# Reading a nanobody interface on a bacterial DUF4188 protein

The starting design is a 119-residue nanobody that lies across strands and neighbouring helices of its target, a bacterial DUF4188 domain-containing protein. Every structure and binding effect described here is computed, not measured.

Target sequence: MMASNFYIVHHTARLGVSHKYFENMESWWTEDRGKQFNENLQNAGIHIHKGMFINKNLVFCIYEARGTVSDAEFQEFIDGPGALGVHMGLYPEKPWNNTCHKINPSLGGSNPPFEPYFED

Starting nanobody: EVQLVESGGGLVQPGGSLRLSCAASGRTSDINIMGWFRQAPGQEREFVALIFWDSGYTDYSDSAKGRFTISRDNAKNTVYLQMNSLKPEDTGVYFCAALQLFPPARLYWGQGTQVTVSS

Backbone model:
């Protein structure tokens, strides 16, 4: 069994587009779309541990991915159409630049930063 | 689950003030954003104000800027909307909303509280 990988993702505003994210949050985001996002995450082997909305230009999130999910596959999911909570219905316009940083547990002390969601 | 209960609505004269409260209960540690929306009869629900739970960042609609203030009491899991210089066009049902981004991702709404601004 491969251990899970943890990523910190910086969602940095794309000028001229990111204001539409918050407008769509008011109108486009529904409970059914939230459920669909959760299903898409599970199907991709990805889990969100923490989300921090800093301001309208910056959001930090910590994700976990199964060890079988490559770094490239993780990035592709975050940038892709299945990440409903990230694009908020604006795909392919993209309200955020999504910079993914793989967390190195040796540098961070205790490993992993959260109790793993994926157990196998 | 998160439950949201609004209070503080009422009848007020133009130029008056009201303070709305929204008490959150249940699994509130997962909330990312809270906000206030309002709906006048025959109109769509419109954004009034939001607060980012972790950072305390606030933002307002154009109609609310300068008159309304959203704030949070962390110890009470309560969000407030202080409404000053009220106008008849502020009349409507005010809803509290909470967004949870973590699985399961959810959007919660309160039942609403009536605000009426009239002579």
């Amino acid at each position: 069994m491969m251990a899970s990988n943890f990523y910190i993702v910086h969602h940095t505003a794309r000028l001229g587009v990111s204001h539409k994210y918050f407008e769509n949050m008011e109108s486009w985001w529904t409970e059914d779309r939230g459920k669909q996002f959760n299903e898409n995450l599970q199907n991709a082997g990805i889990h969100i541990h923490k989300g921090m909305f800093i301001n309208k230009n910056l959001v930090f999130c910590i994700y976990e991915a199964r060890g079988t999910v490559s770094d490239a596959e993780f990035q592709e999911f975050i940038d892709g159409p299945g990440a409903l909570g990230v694009h908020m219905g604006l795909y392919p316009e993209k309200p955020w630049n999504n910079t993914c940083h793989k967390i190195n547990p040796s540098l961070g002390g205790s490993n992993p930063p959260f109790e793993p969601y994926f157990e196998d | 689950e998160v439950q949201l209960v609004e209070s503080g609505g009422g009848l007020v004269q133009p130029g008056g003030s009201l303070r709305l409260s929204c008490a959150a209960s249940g699994r509130t540690s997962d909330i990312n954003i809270m906000g206030w929306f309002r709906q006048a009869p025959g109109q769509e629900r419109e954004f009034v104000a939001l607060i980012f739970w972790d950072s305390g960042y606030t933002d307002y609609s154009d109609s609310a800027k300068g008159r309304f203030t959203i704030s949070r009491d962390n110890a009470k899991n309560t969000v407030y909307l202080q409404m000053n210089s009220l106008k008849p066009e502020d009349t409507g049902v005010y809803f509290c909303a909470a967004l949870q981004l973590f699985p399961p991702a959810r959007l919660y709404w309160g039942q609403g509280t009536q605000v009426t601004v009239s002579s």

Numbering runs sequentially along each chain, not by an antibody scheme. The binder's CDR1 rests against target Gly51 and Phe53. CDR2 covers target Phe22 and the stretch from Phe53 to Lys56, and forms salt bridges with Lys50 and Lys56. CDR3 spans the target's Ile48 to Phe53 and reaches its Met25, Trp29 and Asn38.

Each step makes substitutions in the parent, the best design so far, and is compared with it.

## Step 1

What happens when binder Phe52, in CDR2, changes to Lys?

The predicted effect is negative, and the parent stays. Phe52 nestles among target Phe22, Phe53, Ile54 and Asn55, whereas the Lys variant cannot be placed reliably. A charge probably suits this largely nonpolar site poorly.

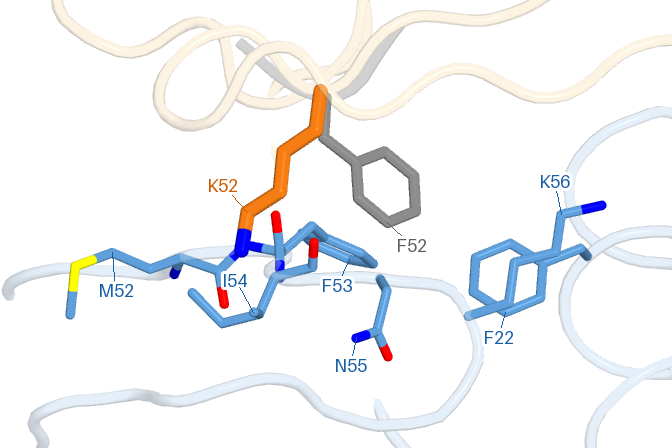
Phe52 to Lys, overlaid on the parent's pose near target Phe22 and Met52 to Lys56, with the old side chain gray, the new one orange and target residues blue. Dashes in these pictures mark polar contacts in a single prediction; the text counts only contacts that most of the models share.

## Step 2

How does Asn32 to Val, in CDR1, compare?

It brings a large predicted gain and becomes the parent. Asn32 touches target Phe53 and hydrogen-bonds to the backbone of Gly51. Val gives up that bond and sits against both residues, suggesting that nonpolar contact is worth more here.

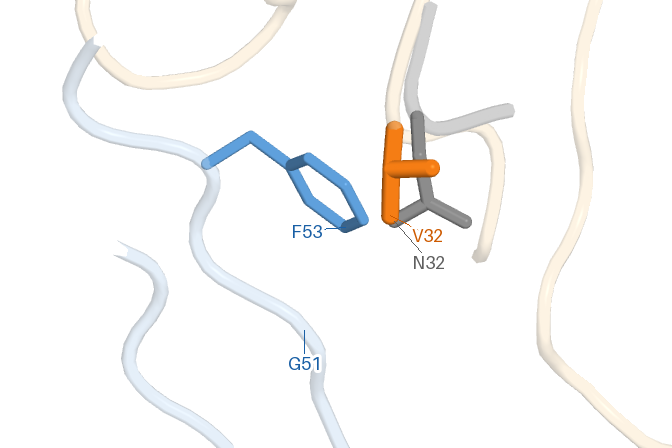
Asn32 to Val beside target Gly51 and Phe53.

## Step 3

Where does Leu50 to Tyr, in CDR2, rank?

It ranks higher and is carried forward. Both side chains contact target Phe22, so no new partner explains the result. An aromatic ring may simply fit better against that phenylalanine.

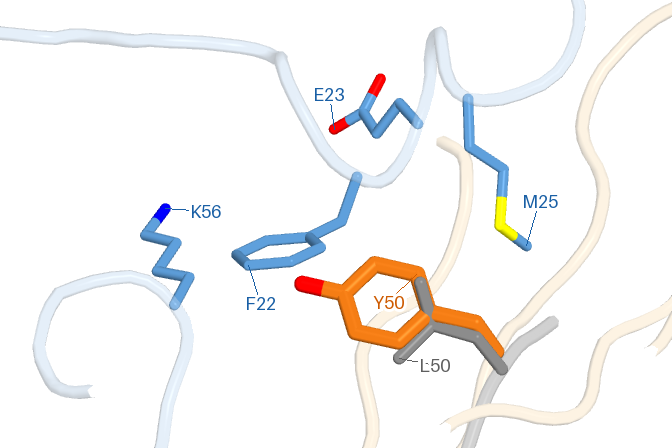
Leu50 to Tyr with target Phe22, Glu23, Met25 and Lys56.

## Step 4

What does Pro103 to Tyr do in CDR3?

The prediction is essentially unchanged, so Pro stays. Pro only grazes target Asn38, while Tyr lies against His47 and hydrogen-bonds to it and to the Ile48 backbone. Binder Leu107 loses target Trp29, however, which may offset those additions.

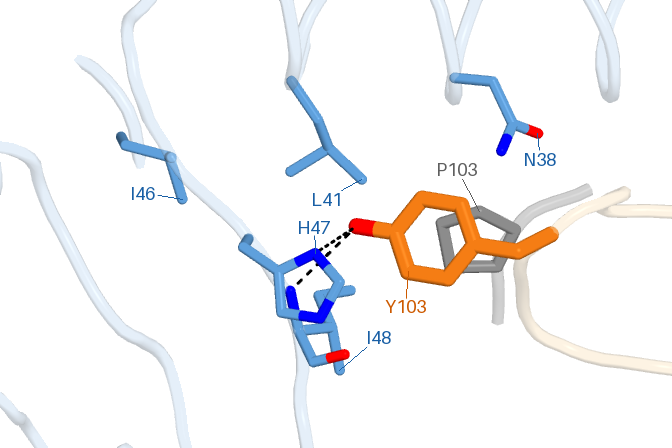
Pro103 to Tyr near target Asn38, Leu41, Ile46, His47 and Ile48.

## Step 5

What follows from Phe102 to Ser together with Pro103 to Arg?

This CDR3 pair scores above the parent, and both substitutions are kept. Phe102 lies along target Ile48, His49 and Lys50; Ser touches only Ile48 but hydrogen-bonds to its backbone. Arg103 reaches target His47. Elsewhere, binder Leu101 gains target Ile48, binder Tyr50 gains target Glu23, and binder Asp59 no longer sits near Glu23's like charge. The loop may settle better, but neither substitution can be credited alone.

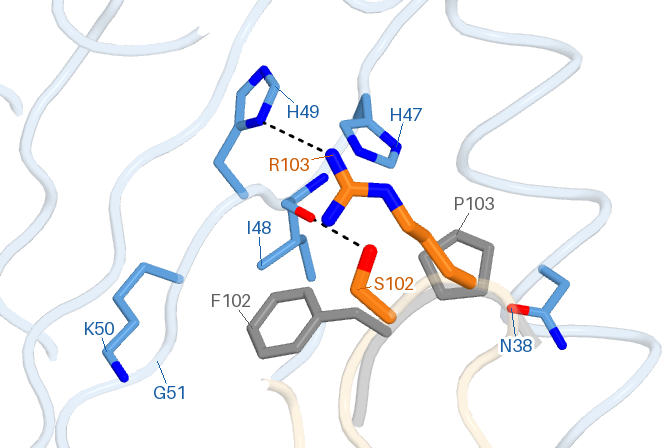
Phe102 to Ser and Pro103 to Arg near target Asn38 and His47 to Gly51.

## Step 6

How does the design respond to Ser102 to Glu?

With a predicted loss, which leaves Ser in place. Glu finds no stable partner, and target Ile48 loses both the serine's hydrogen bond and its contact with binder Leu101. Although binder Arg103 picks up target Tyr117, the longer, charged side chain seems ill suited to this strand.

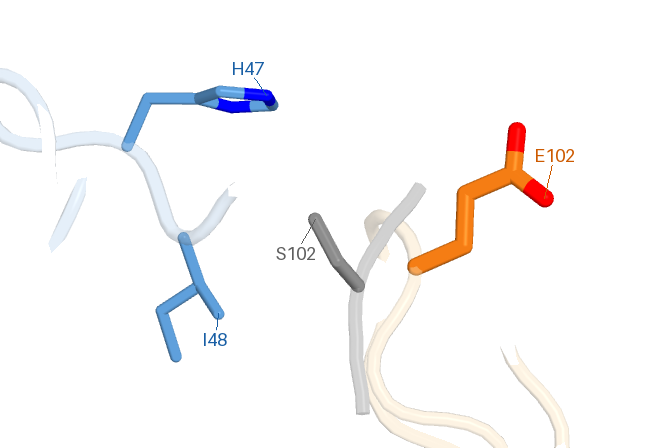
Ser102 to Glu beside target His47 and Ile48.

## Step 7

What about Leu101 to Tyr with Leu107 to Arg, both in CDR3?

The variant ranks far lower and is dropped. Tyr101 keeps target Ile48 and Phe53, trades Leu84 for Cys61 and Gly85, and hydrogen-bonds to the Gly85 backbone. Arg107 replaces nonpolar contact with target Met25 and Trp29 by a hydrogen bond to the Met25 backbone. Binder Arg45 also loses its salt bridge to target Glu26. The new bonds apparently cannot repay these losses, though either substitution could be responsible.

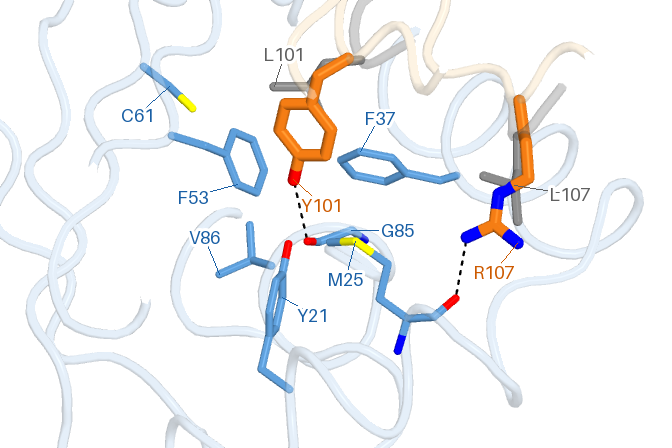
Leu101 to Tyr and Leu107 to Arg among target Tyr21, Met25, Phe37, Phe53, Cys61, Gly85 and Val86.

## Step 8

What is the effect of Ser29 to Asn in CDR1?

It scores level with the parent, which is retained. Neither side chain makes lasting contact with the target, so exchanging these polar groups probably matters little.

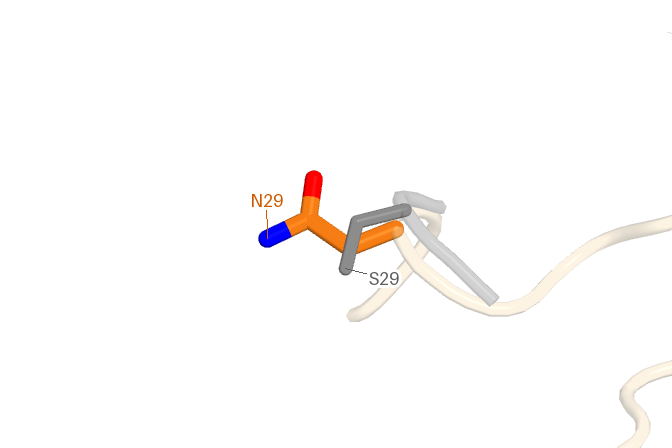
Ser29 to Asn, with no target residue near enough to draw.

## Step 9

How does Leu99 to Tyr fare in CDR3?

It scores below the parent and is set aside. Both residues touch target Trp29, and binder Phe37 even gains target Glu26, so the contacts do not explain the decline. Tyr may be too bulky here.

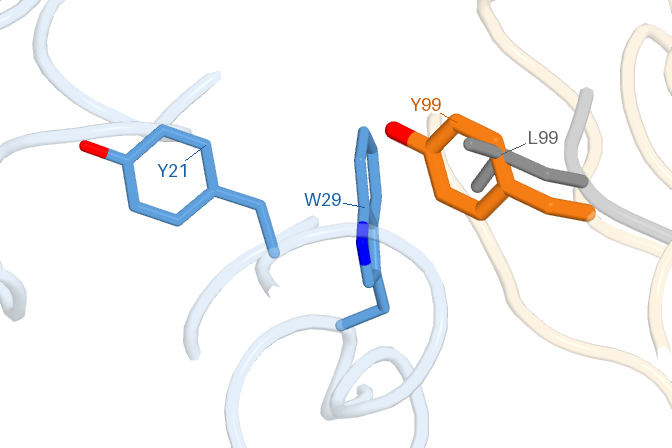
Leu99 to Tyr beside target Tyr21 and Trp29.

## Step 10

What comes of Ser55 to Asp in CDR2 plus Arg106 to Ile in CDR3?

The predicted effect is strongly negative, and neither is kept. In the parent, Ser55 hydrogen-bonds to the backbone of target Phe53 and Ile54, while Arg106 merely brushes target Trp29. The variant has no dependable modelled position. Asp lacks serine's hydrogen-bond donor, making it a plausible cause, but its effect is not isolated.

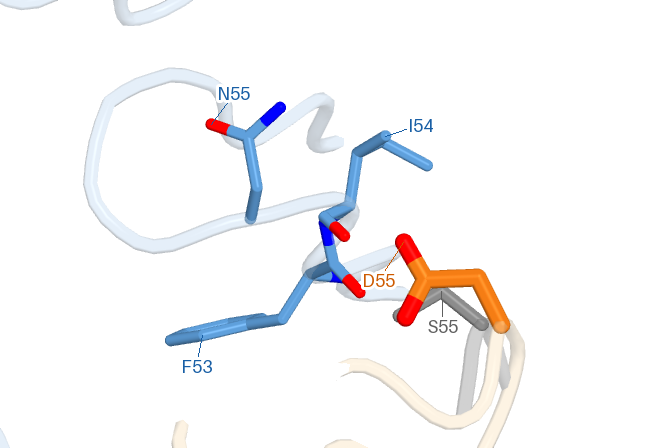
Ser55 to Asp, overlaid on the parent's pose beside target Phe53, Ile54 and Asn55.

## Step 11

And Ser29 to Thr?

The ranking hardly moves, and Ser remains. Like Ser and Asn, Thr has no steady target partner, so its extra methyl group seems to have nothing to engage.

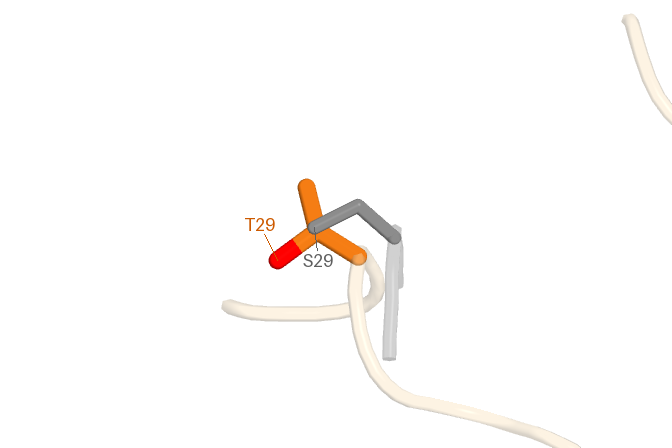
Ser29 to Thr, with no target residue within drawing range.

## Step 12

Where do Tyr57 to Ser in CDR2 and Ala97 to Ile in CDR3 leave the design?

Far below the parent in the ranking, so both are discarded. Tyr57 covers target Asn55 and Lys56, whereas Ser only skims Ile54 and Asn55. Position 97 scarcely reaches target Met25 with either side chain, and binder Phe37 shifts from Met25 to Glu26. Losing the ring's broad surface may be costly, although Ile97 could contribute.

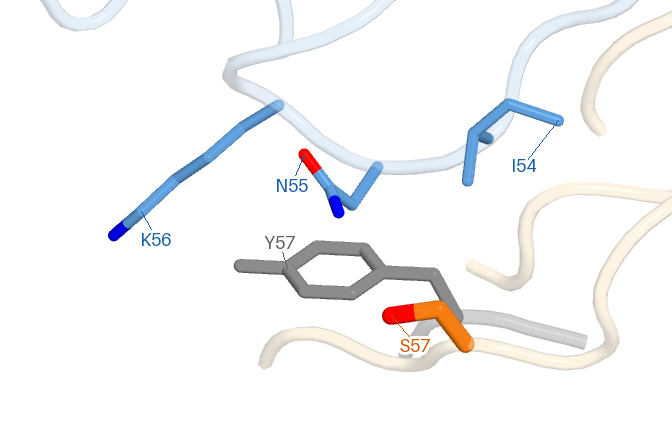
Tyr57 to Ser beside target Ile54, Asn55 and Lys56.

## Step 13

What does Phe52 to Gln bring?

A large predicted loss, so Phe stays. Gln keeps target Phe53 and Asn55 and hydrogen-bonds to the Asn55 backbone, but lets go of Phe22, Ile54 and Lys56. As with Lys, a flexible polar side chain appears to be a poor replacement for the ring.

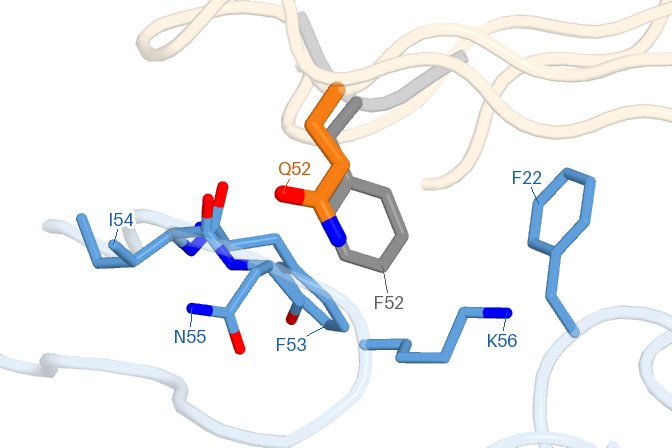
Phe52 to Gln with target Phe22 and Phe53 to Lys56.

## Step 14

How do Tyr50 to Ile and Asp54 to Asn perform together in CDR2?

They rank lower and are not adopted. Ile50 keeps target Phe22 but loses Glu23. Neutral Asn54 touches target Met52 instead of forming the salt bridge with Lys50. Either loss could account for the outcome.

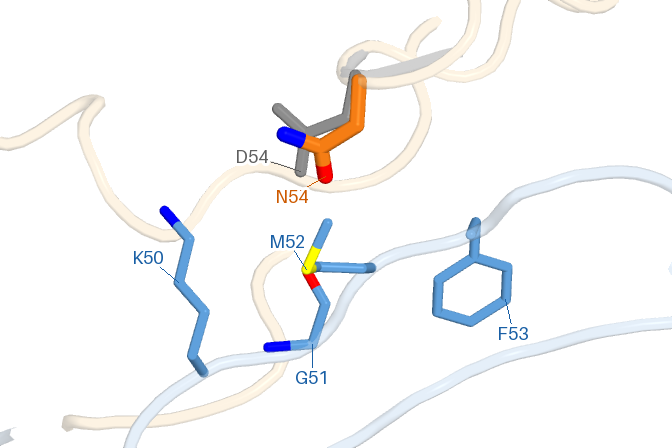
Asp54 to Asn beside target Lys50, Gly51, Met52 and Phe53.

## Step 15

What happens with Tyr50 to His?

The predicted effect is negative, and Tyr is retained. His makes only glancing contact with target Phe22 and none with Glu23, which binder Phe47 also loses. Taken with the Leu and Ile variants, this suggests that the site prefers a large aromatic side chain.

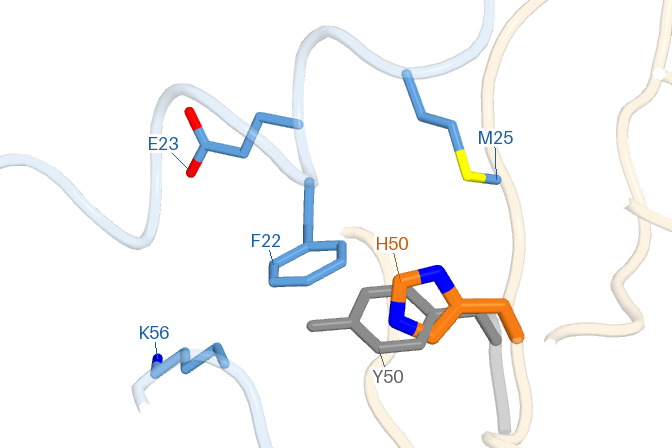
Tyr50 to His with target Phe22, Glu23, Met25 and Lys56.

## Step 16

How does Phe52 to Tyr compare?

It scores far below the parent and is rejected. Tyr keeps target Phe22, Phe53, Ile54 and Asn55 and hydrogen-bonds to the Asn55 backbone, but loses Lys56. Binder Ile33, Tyr50 and Leu107 lose target Phe22, Glu23 and Met25, respectively. Even an added hydroxyl seems to disturb the fit, consistent with every polar replacement here ranking lower.

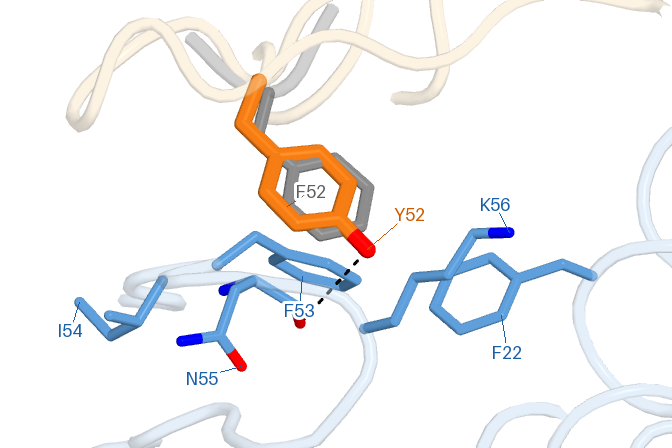
Phe52 to Tyr with target Phe22 and Phe53 to Lys56.

## What the target wants from a binder

The best design comes from step 5 and carries Asn32 to Val, Leu50 to Tyr, Phe102 to Ser and Pro103 to Arg. It ranks far higher than the start, with a confidently predicted interface.

Final nanobody: EVQLVESGGGLVQPGGSLRLSCAASGRTSDIVIMGWFRQAPGQEREFVAYIFWDSGYTDYSDSAKGRFTISRDNAKNTVYLQMNSLKPEDTGVYFCAALQLSRPARLYWGQGTQVTVSS

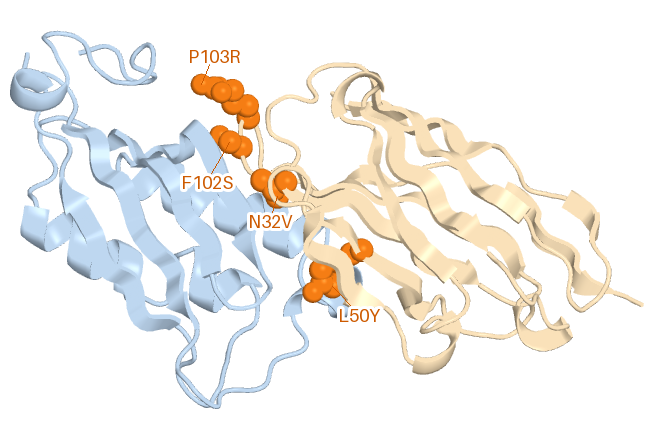
The final complex, with the target pale blue, the binder pale orange and side chains that differ from the start as orange spheres.

The predictions favor a close nonpolar fit around target Phe22 and Phe53: a small hydrophobic Val at binder position 32, a large aromatic Tyr at 50 and an unsubstituted Phe ring at 52. They also favor Leu99 against target Trp29, and the pairing of Ser102 and Arg103 along the target's His47 and Ile48.

Evidence from paired substitutions is less specific. It supports keeping binder Asp54 opposite target Lys50, Ser55 against the strand backbone, Tyr57 over Asn55 and Lys56, and leucines at 101 and 107. Binder position 29 tolerates the small polar residues tried.

The predictions argue against polar or charged groups at binder position 52, His at 50, Tyr at 99 and Glu at 102, and against giving up a snug nonpolar fit just to add a hydrogen bond.